# Designing a minibinder against nucleoid-associated protein DD381_08185

The target is nucleoid-associated protein DD381_08185 from Lentisphaerota; the sequence shown may be one domain of it.

Target sequence: MFGKMGEMGGMLKKVYEMKKDMEKIKEELLNSEVKGSFGASVEVIATGGMKLKSIKIAPEIIKQGNTQEVEDMVLSAVNNALEEAKKMAQSKMSVLTGGINIPGLF

Starting binder sequence: SAREALERLRRETRDAAEELARETDNPSLRDALEALAEDVSDPHSTELEARIDQLARRIENGHLTEAAIRVLAYLYLFHYWKPYVQ

Modelled complex:
């Protein structure tokens, strides 16, 4: 006899499916790359999981000898890359969950 | 914003867990829910998933109600969203 208990089992299964989908998105993000830059002077590559992979600085900027300017450019490029990673993650999770709402439970 | 949505989710998760803890007759479930409600405000997240998984098994095995399932959904959603909006 199916009834309230079967309905509750179905709701619980949806929660487990949501968890599985989020785990899959997390793995996709760890395997994805995003780029941040400061013009042509600095390029930063990060994963969608917000781990930095590389930083490349144009030699011309280093030759100018202004350490503070180089540090500021690198910080800007790193922050840009991390912001792109956050956007990617939020976009993927928003498609899955419709934002922060709990689909199918209310 | 995503940050505001996460803070609302955090509050809703904590409130739902606390409410269920107050309503249940099961001391073990109450203790787990109270601990999880407190953990929701804690920045360490690696232990949180294991505790949520344990709660899920308890709910499935002896407390399969709509309220418990909602709390479980809030906890998983908060756990997986948290790293990407802080």
């Amino acid at each position: 006899m199916f009834g309230k208990m079967g309905e509750m089992g179905g709701m619980l299964k949806k929660v487990y499916e949501m968890k599985k989908d989020m785990e899959k998105i997390k793995e996709e993000l760890l395997n994805s790359e995003v780029k941040g830059s400061f013009g042509a002077s600095v390029e930063v590559i990060a994963t969608g999981g917000m781990k930095l992979k590389s930083i490349k600085i144009a030699p011309e900027i280093i030759k100018q000898g202004n350490t503070q300017e180089v540090e500021d450019m690198v910080l800007s490029a790193v922050n840009n890359a991390l912001e792109e990673a956050k956007k990617m993650a939020q976009s993927k999770m928003s498609v899955l969950t419709g934002g922060i709402n709990i689909p199918g439970l209310f | 914003s995503a940050r505001e949505a996460l803070e609302r989710l955090r509050r809703e998760t904590r409130d739902a867990a606390e409410e269920l803890a107050r309503e249940t007759d099961n001391p073990s479930l109450r203790d787990a829910l109270e601990a999880l409600a407190e953990d929701v405000s804690d920045p360490h997240s690696t232990e949180l998933e294991a505790r949520i998984d344990q709660l899920a098994r308890r709910i499935e095995n002896g407390h399969l109600t709509e309220a418990a399932i909602r709390v479980l959904a809030y906890l998983y959603l908060f756990h997986y969203w948290k790293p990407y909006v802080q």

Every structure and every binding outcome below is a computed prediction; nothing here has been measured.

## 1. Tyr80Gln

Set against the starting design, which is the first incumbent, this variant is a far poorer predicted binder, and the incumbent stays. Binder Tyr80 lies on helix 4, where it packs against the target's Met22 and Glu23 and hydrogen-bonds to Glu23. The model offers no trustworthy placement for Gln80, so its contacts are unknown. Gln is polar but lacks the aromatic ring, and losing that ring beside Met22 probably matters.

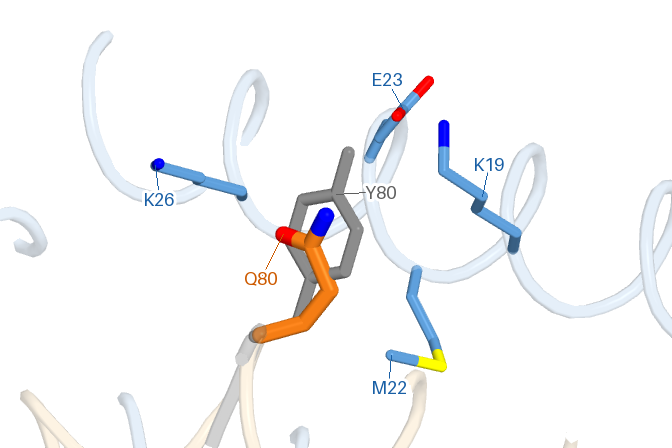
Close-up of Tyr80Gln, with the old side chain in gray, the new one in orange and target residues Lys19, Met22, Glu23 and Lys26 in blue. Throughout, dashed lines are the polar contacts of just the one model drawn; the text goes by what most predictions agree on, which may be fewer bonds.

## 2. Ala2Pro + Arg70Gln + Tyr76Ile + Trp81Met

This variant outperforms the incumbent in silico and replaces it. Position 2 is on helix 1, the other three on helix 4. Tyr76 packs on the target's Val15 and Lys19; Ile76 sits on Met18 and Lys19 instead. The other mutations loosen local contacts: Ala2 loses its packing on Gln90, Arg70 leaves Phe106, and Trp81 gives up Met93 and Ile100, with Met81 only grazing Met22 and Thr97.

Elsewhere, binder Ile52 now packs on Lys19, Ile59 on Leu12 and Glu60 on Tyr16, while Asp53 loses its salt bridge with Lys19. A compact aliphatic side chain may suit the Met18 surface, but the contacts don't settle which mutation helps.

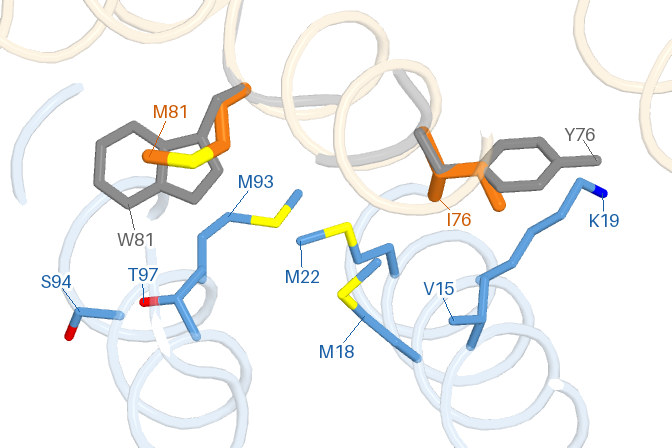
Close-up of Tyr76Ile and Trp81Met, with target residues Val15, Met18, Lys19, Met22, Met93, Ser94 and Thr97.

## 3. Pro2Ile + Ile69Tyr + Tyr74Trp + Ile76Val

The variant scores far below the incumbent, which is kept. Many new contacts look favorable. Ile2 packs on the target's Gln90, Trp74 covers Ile102 and Pro103, and Val76 keeps the Met18 and Lys19 contacts. Tyr69 still touches Met8, Met11 and Leu12, as Ile69 does, and adds a hydrogen bond to the backbone of Met8.

Neighbors suffer, though: binder Leu64 leaves Leu12, Glu66 leaves Met8 and Ala73 leaves Val15. The bulk of the new aromatic residues may crowd helix 4, but the mutations cannot be separated here.

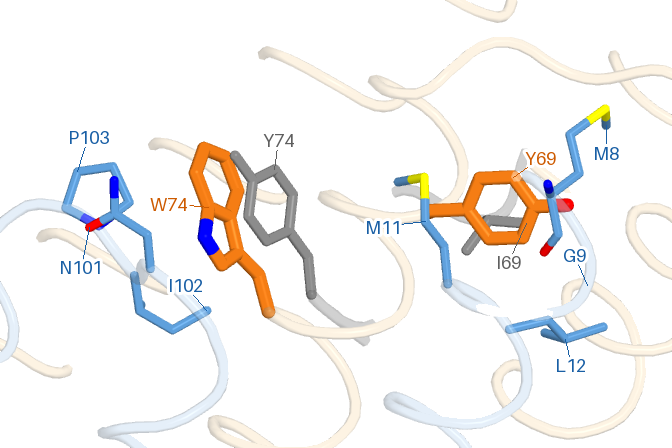
Close-up of Ile69Tyr and Tyr74Trp, with target residues Met8, Gly9, Met11, Leu12, Asn101, Ile102 and Pro103.

## 4. Ile69Trp

Alone, this mutation is predicted to destabilize the complex severely, so the incumbent stands. Ile69, on helix 4, nestles against the target's Met8, Met11 and Leu12. No dependable pose is available for Trp69. The likely problem is size: Trp is just as greasy where it counts, but much larger than Ile.

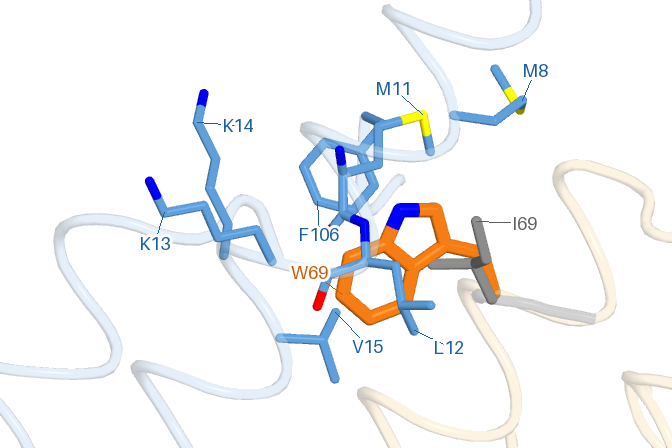
Close-up of Ile69Trp, the variant laid onto the earlier design's pose, with target residues Met8, Met11, Leu12, Lys13, Lys14, Val15 and Phe106.

## 5. Glu66Pro

Predicted binding is essentially unchanged, and the incumbent is retained. Glu66 opens helix 4 and packs on the target's Met8 and Met11; Pro66 keeps only the Met8 contact. Proline is often tolerated at the start of a helix, which may be why the swap costs so little.

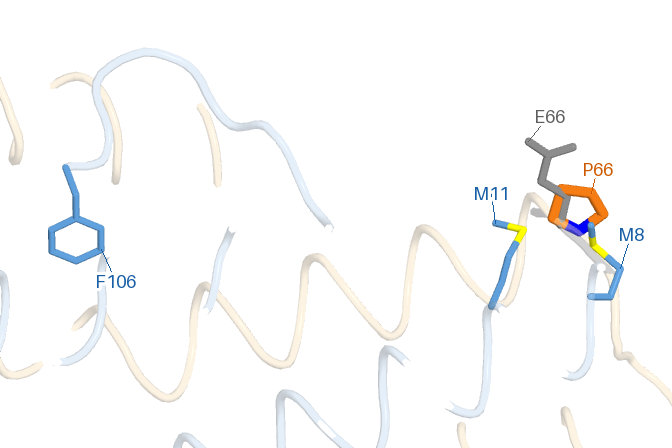
Close-up of Glu66Pro, with target residues Met8, Met11 and Phe106.

## 6. Thr65Phe + Ile69Trp + Tyr80Lys + Met81Glu

This variant is predicted to bind far worse, leaving the incumbent in place. In the incumbent, loop residue Thr65 only brushes the target's Met8, Ile69 packs on Met8, Met11 and Leu12, Tyr80 engages Met22 and Glu23, and Met81 makes light contact with Met22 and Thr97. The variant's own interface cannot be read, for want of a reliable pose. Ile69Trp is already very damaging alone and may suffice to explain the result; the share of the others is unknown.

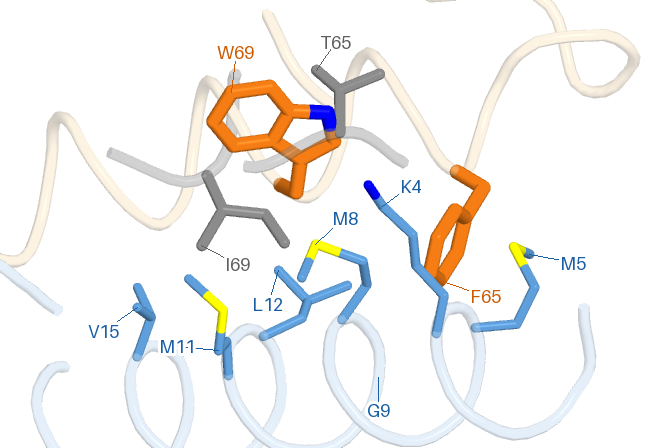
Close-up of Ile69Trp and Thr65Phe, the variant laid onto the earlier design's pose, with target residues Lys4, Met5, Met8, Gly9, Met11, Leu12 and Val15.

## 7. Ala56Ile + Thr65Asn + Tyr84Ile + Val85Thr

Again the variant is a much poorer predicted binder, and the incumbent remains. On helix 3, Ala56 packs on the target's Tyr16, whereas Ile56 shifts to Lys19. In the C-terminal loop, Tyr84 packs on Leu29, Ala89 and Met93; Ile84 loses Leu29 but touches Gln90, and the residue's backbone hydrogen bond to Gln90 survives. Asn65 and Thr85 make only slight contacts, as their predecessors do.

Losing the aromatic ring at position 84 is a plausible cost, though the mutations come as a group and other contacts are gained, including binder Ala73 on Ile102.

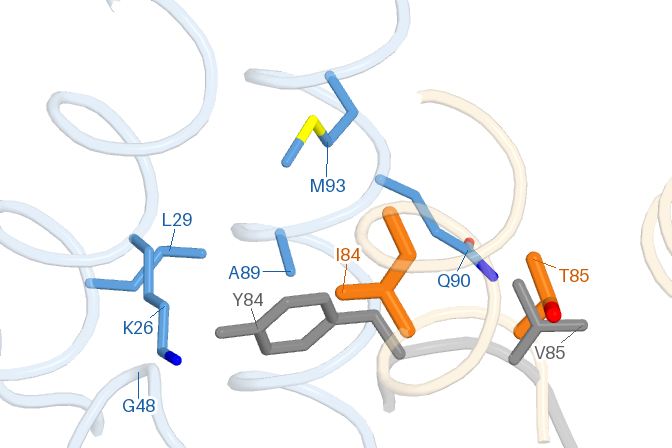
Close-up of Tyr84Ile and Val85Thr, with target residues Lys26, Leu29, Gly48, Ala89, Gln90 and Met93.

## 8. Ala73Leu

The variant scores below the incumbent, by a clear but not extreme margin, and is not carried forward. Ala73, on helix 4, packs on the target's Val15. Leu73 keeps that contact and adds Met18, while binder Glu66 loses its packing on Met11. Extra greasy surface is therefore no gain here, perhaps because the larger side chain strains a close helix packing.

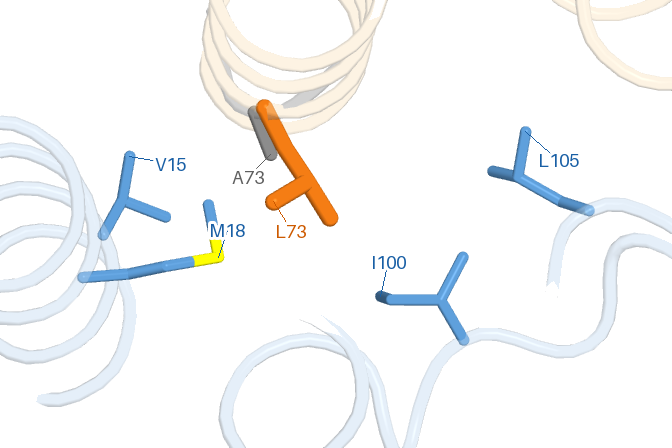
Close-up of Ala73Leu, with target residues Val15, Met18, Ile100 and Leu105.

## 9. Glu49His + Tyr80Phe + Pro83Ile + Tyr84Ile

In silico this variant underperforms badly, and the incumbent holds. Glu49, on helix 3, sits near the like-charged Glu23 of the target; His49 has no steady contact. Phe80 keeps the packing on Met22 and Glu23 and reaches Lys26, but cannot make Tyr80's hydrogen bond to Glu23. Ile83 packs on Lys26, where Pro83 barely meets Met50. Ile84 loses both Leu29 and the backbone hydrogen bond to Gln90.

The lost tyrosine hydroxyl at position 80 and lost ring at 84 are reasonable suspects, but neither is isolated.

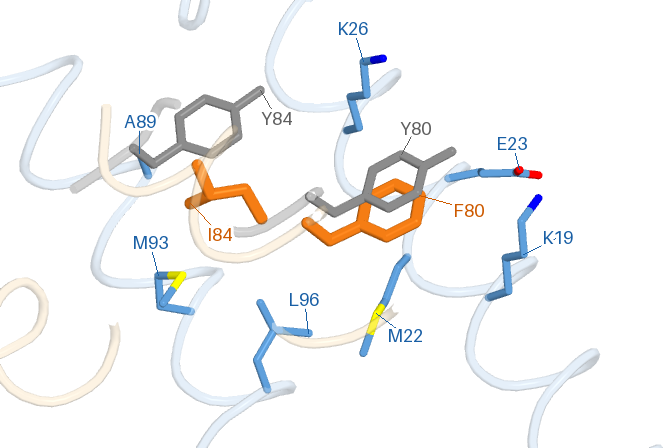
Close-up of Tyr84Ile and Tyr80Phe, with target residues Lys19, Met22, Glu23, Lys26, Ala89, Met93 and Leu96.

## 10. Tyr74Lys

This variant is predicted to bind better than the incumbent and takes its place. Tyr74, on helix 4, barely reaches the target's Ile102. Lys74 packs on Leu105 and hydrogen-bonds to the backbone of Gly104 and Leu105. Binder Gln70 also gains packing on Met11 and a hydrogen bond to the backbone of Pro103. A long, polar side chain appears well matched to the exposed backbone of this target loop.

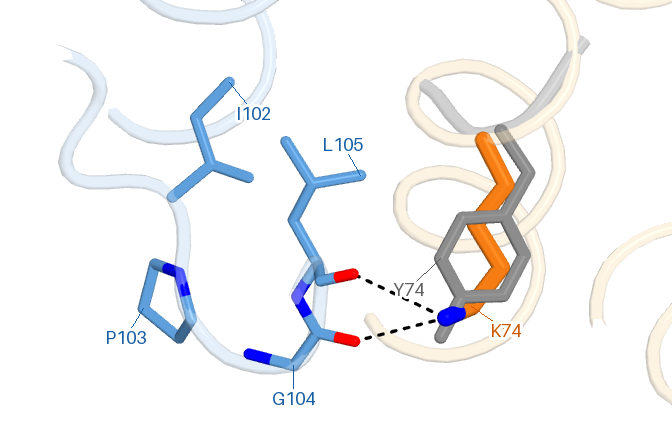
Close-up of Tyr74Lys, with target residues Ile102, Pro103, Gly104 and Leu105.

## 11. Val85Phe

The mutation is predicted to stabilize the complex, and the variant becomes the incumbent. Val85, in the C-terminal loop, scarcely meets the target's Gln90; Phe85 packs on both Gln90 and Met93. Nearby, binder Tyr84 gains Met50 and Pro2 gains Gln90, though Leu77 loses Met22. The larger, aromatic side chain probably helps by covering more of the target's surface around Met93.

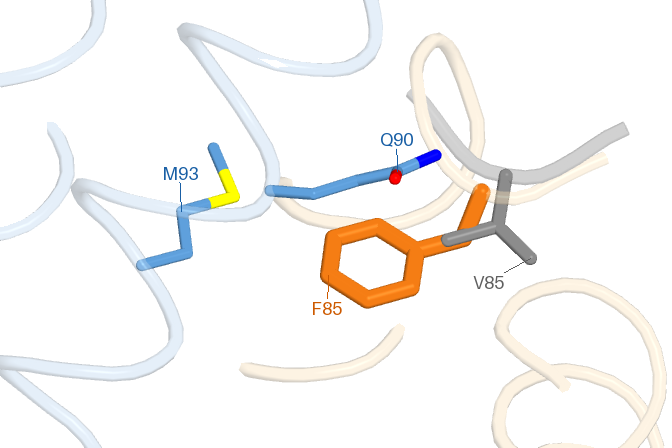
Close-up of Val85Phe, with target residues Gln90 and Met93.

## 12. Leu72Glu

Here the variant scores far below the incumbent, which does not change. Leu72, on helix 4, packs on the target's Val15. Glu72 comes without a credible pose, so no replacement contacts can be described. Putting a negative charge where a greasy side chain meets Val15 is the likely fault.

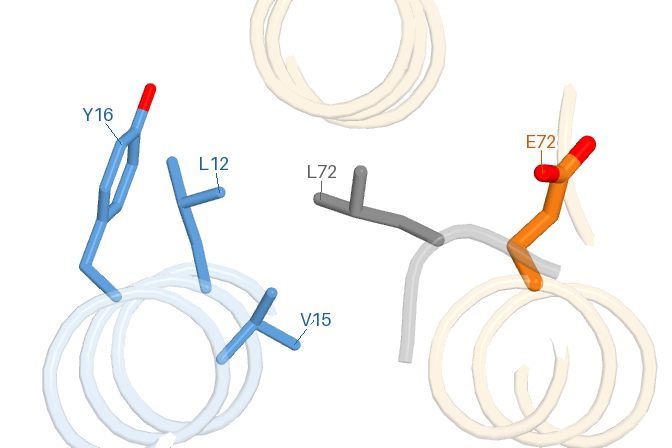
Close-up of Leu72Glu, with target residues Leu12, Val15 and Tyr16.

## 13. Lys74Arg

The two designs are predicted to bind about equally well, so the incumbent keeps its Lys. Lys74 hydrogen-bonds to the backbone of the target's Leu105. Arg74 does so too, adding the backbone of Gly104 and packing on Leu105. Both side chains are long and positively charged, which plausibly makes them interchangeable; the extra contacts bring no predicted gain.

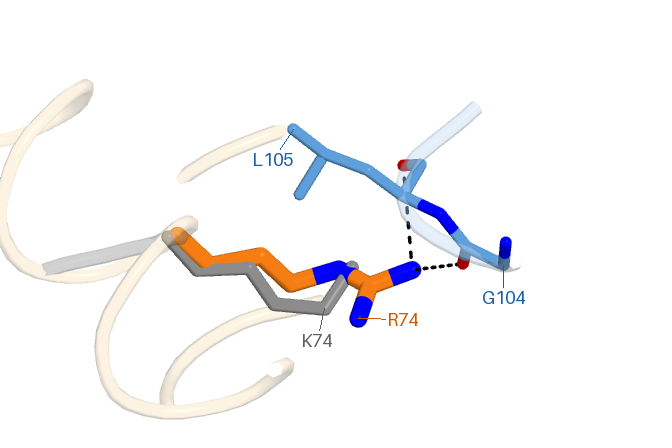
Close-up of Lys74Arg, with target residues Gly104 and Leu105.

## 14. Glu49Phe + Ile52Lys + Met81Leu + Phe85Lys

This variant is a far poorer predicted binder and is dropped. In the incumbent, helix 3 residues Glu49 and Ile52 both meet the target's Lys19, Glu49 through a salt bridge. Met81 lightly touches Met93, and Phe85 packs on Gln90 and Met93. The variant's contacts cannot be read with any confidence. Removing a negative charge and adding a positive one near Lys19 may contribute, but no single mutation can be blamed.

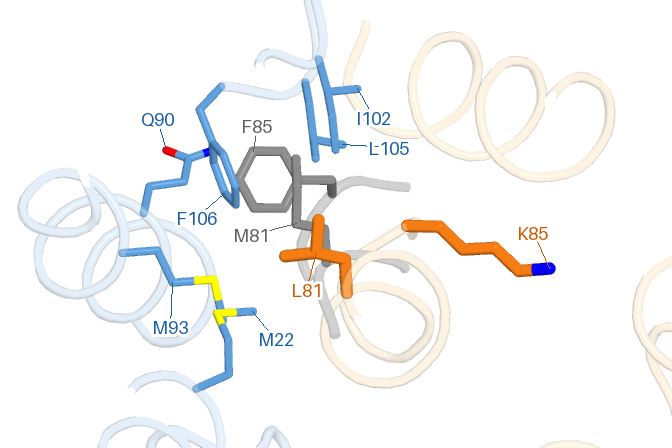
Close-up of Met81Leu and Phe85Lys, with target residues Met22, Gln90, Met93, Ile102, Leu105 and Phe106.

## 15. Asp25Ser

Predicted binding stays level, and the incumbent is kept. Asp25 lies in a loop with no steady target contact, and Ser25 has none either. A change away from the interface would be expected to matter little.

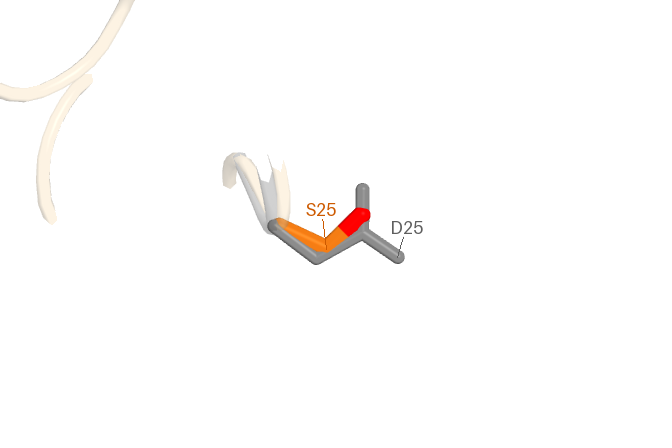
Close-up of Asp25Ser, where no target residue is close enough to be drawn.

## 16. Glu66Pro

Retested on the newer incumbent, this mutation again makes no appreciable predicted difference, and Glu66 stays. As before, Glu66 packs on the target's Met8 and Met11, while Pro66 retains only Met8. The Met11 contact at this position therefore seems dispensable.

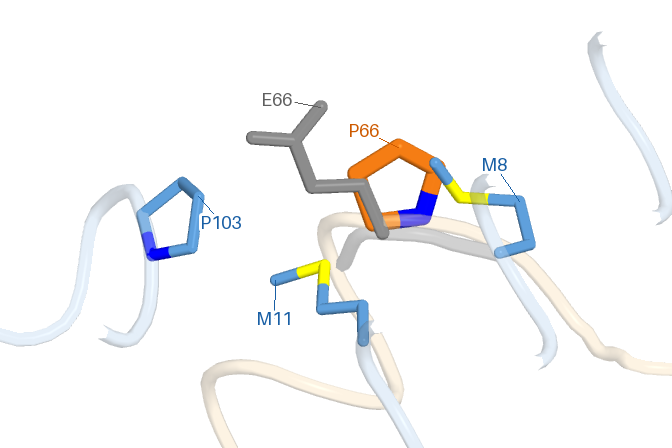
Close-up of Glu66Pro, with target residues Met8, Met11 and Pro103.

## 17. Ala56Leu

The variant matches the incumbent in silico without displacing it. Ala56 packs on the target's Tyr16, but Leu56 merely skims Leu12, and binder Glu60 also loses its packing on Tyr16. The contacts alone would suggest a loss; they do not explain the even result.

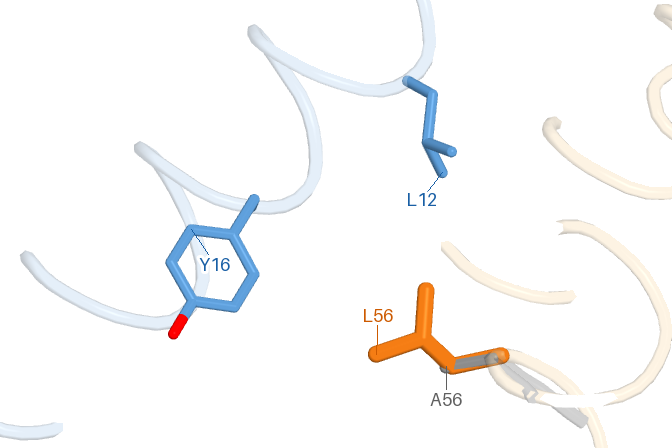
Close-up of Ala56Leu, with target residues Leu12 and Tyr16.

## 18. Gln70Lys

No meaningful change is predicted, and the incumbent remains. Gln70 hydrogen-bonds to the backbone of the target's Pro103 and packs on Gly104. Lys70 packs on Met11 and Gly104, and its hydrogen bond moves to the backbone of Gly104. Either polar side chain can apparently serve this loop.

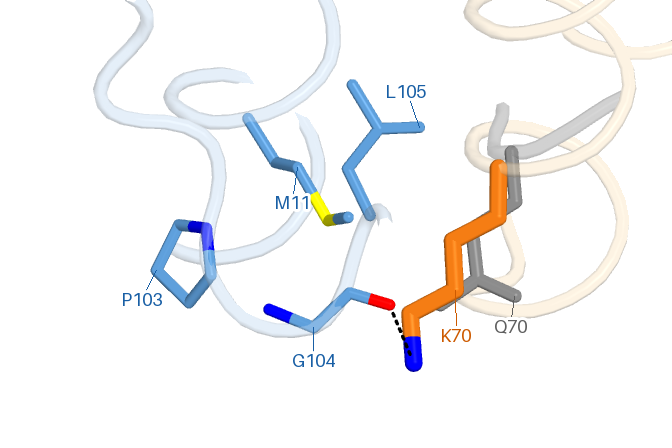
Close-up of Gln70Lys, with target residues Met11, Pro103, Gly104 and Leu105.

## 19. Glu60Arg

The variant and the incumbent are predicted to bind about equally, so Glu60 is retained. Glu60, on helix 3, packs on the target's Tyr16 and hydrogen-bonds to it; Arg60 keeps the hydrogen bond but not the packing. That shared polar contact may be why reversing the charge is tolerated.

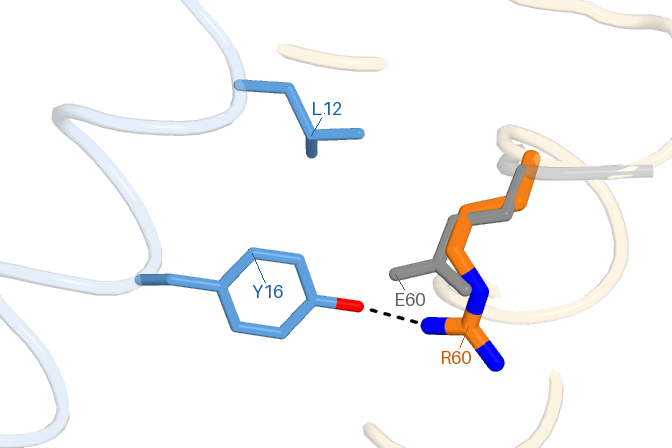
Close-up of Glu60Arg, with target residues Leu12 and Tyr16.

## The final design

The best predicted binder is the Val85Phe variant, which also carries Ala2Pro, Arg70Gln, Tyr74Lys, Tyr76Ile and Trp81Met. It scores far above the starting design.

Final binder sequence: SPREALERLRRETRDAAEELARETDNPSLRDALEALAEDVSDPHSTELEARIDQLARRIENGHLTEAAIQVLAKLILFHYMKPYFQ

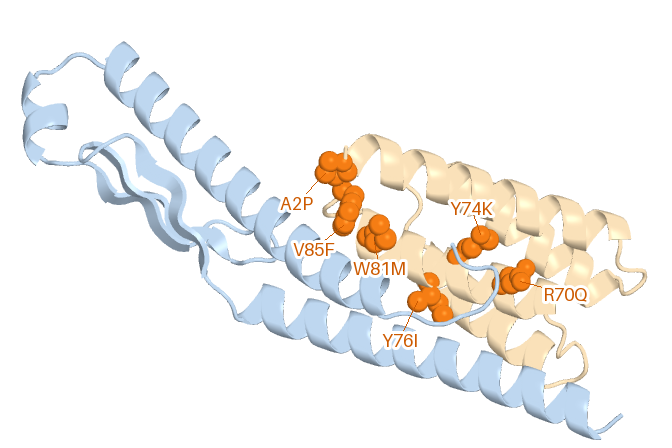
The whole final complex, with the target in pale blue, the binder in pale orange and the side chains that differ from the start as orange spheres.

## What this target wants from a binder

The predictions favor a helix 4 with a greasy face of restrained size. Ile69 suits the target's Met8, Met11 and Leu12, and Trp there is strongly disfavored. Leu72 belongs against Val15, where Glu fails. Position 73 prefers small Ala to Leu. Ile76 fits beside Met18 and Lys19, though its benefit is never isolated.

Tyr80 combines packing on Met22 with a hydrogen bond to Glu23. Gln is a poor substitute; Phe and Lys appear only in failing groups. Tyr84 looks worth keeping for the same reason: Ile there is never tested alone. Next to it, Phe85 is favored over Val for packing on Gln90 and Met93.

Toward the target's loop at Pro103 to Leu105, long polar side chains do well: Lys or Arg at 74, Gln or Lys at 70. On helix 3, Glu49 pairs with Lys19, and keeping that negative charge seems prudent, although its replacements come only in groups.

Positions 25, 60 and 66 tolerate the single changes tried, as does 56 with Leu, so they offer room for other needs. The main things to avoid are oversized side chains at 69 and 73, charge at 72, and loss of the aromatic ring at 80.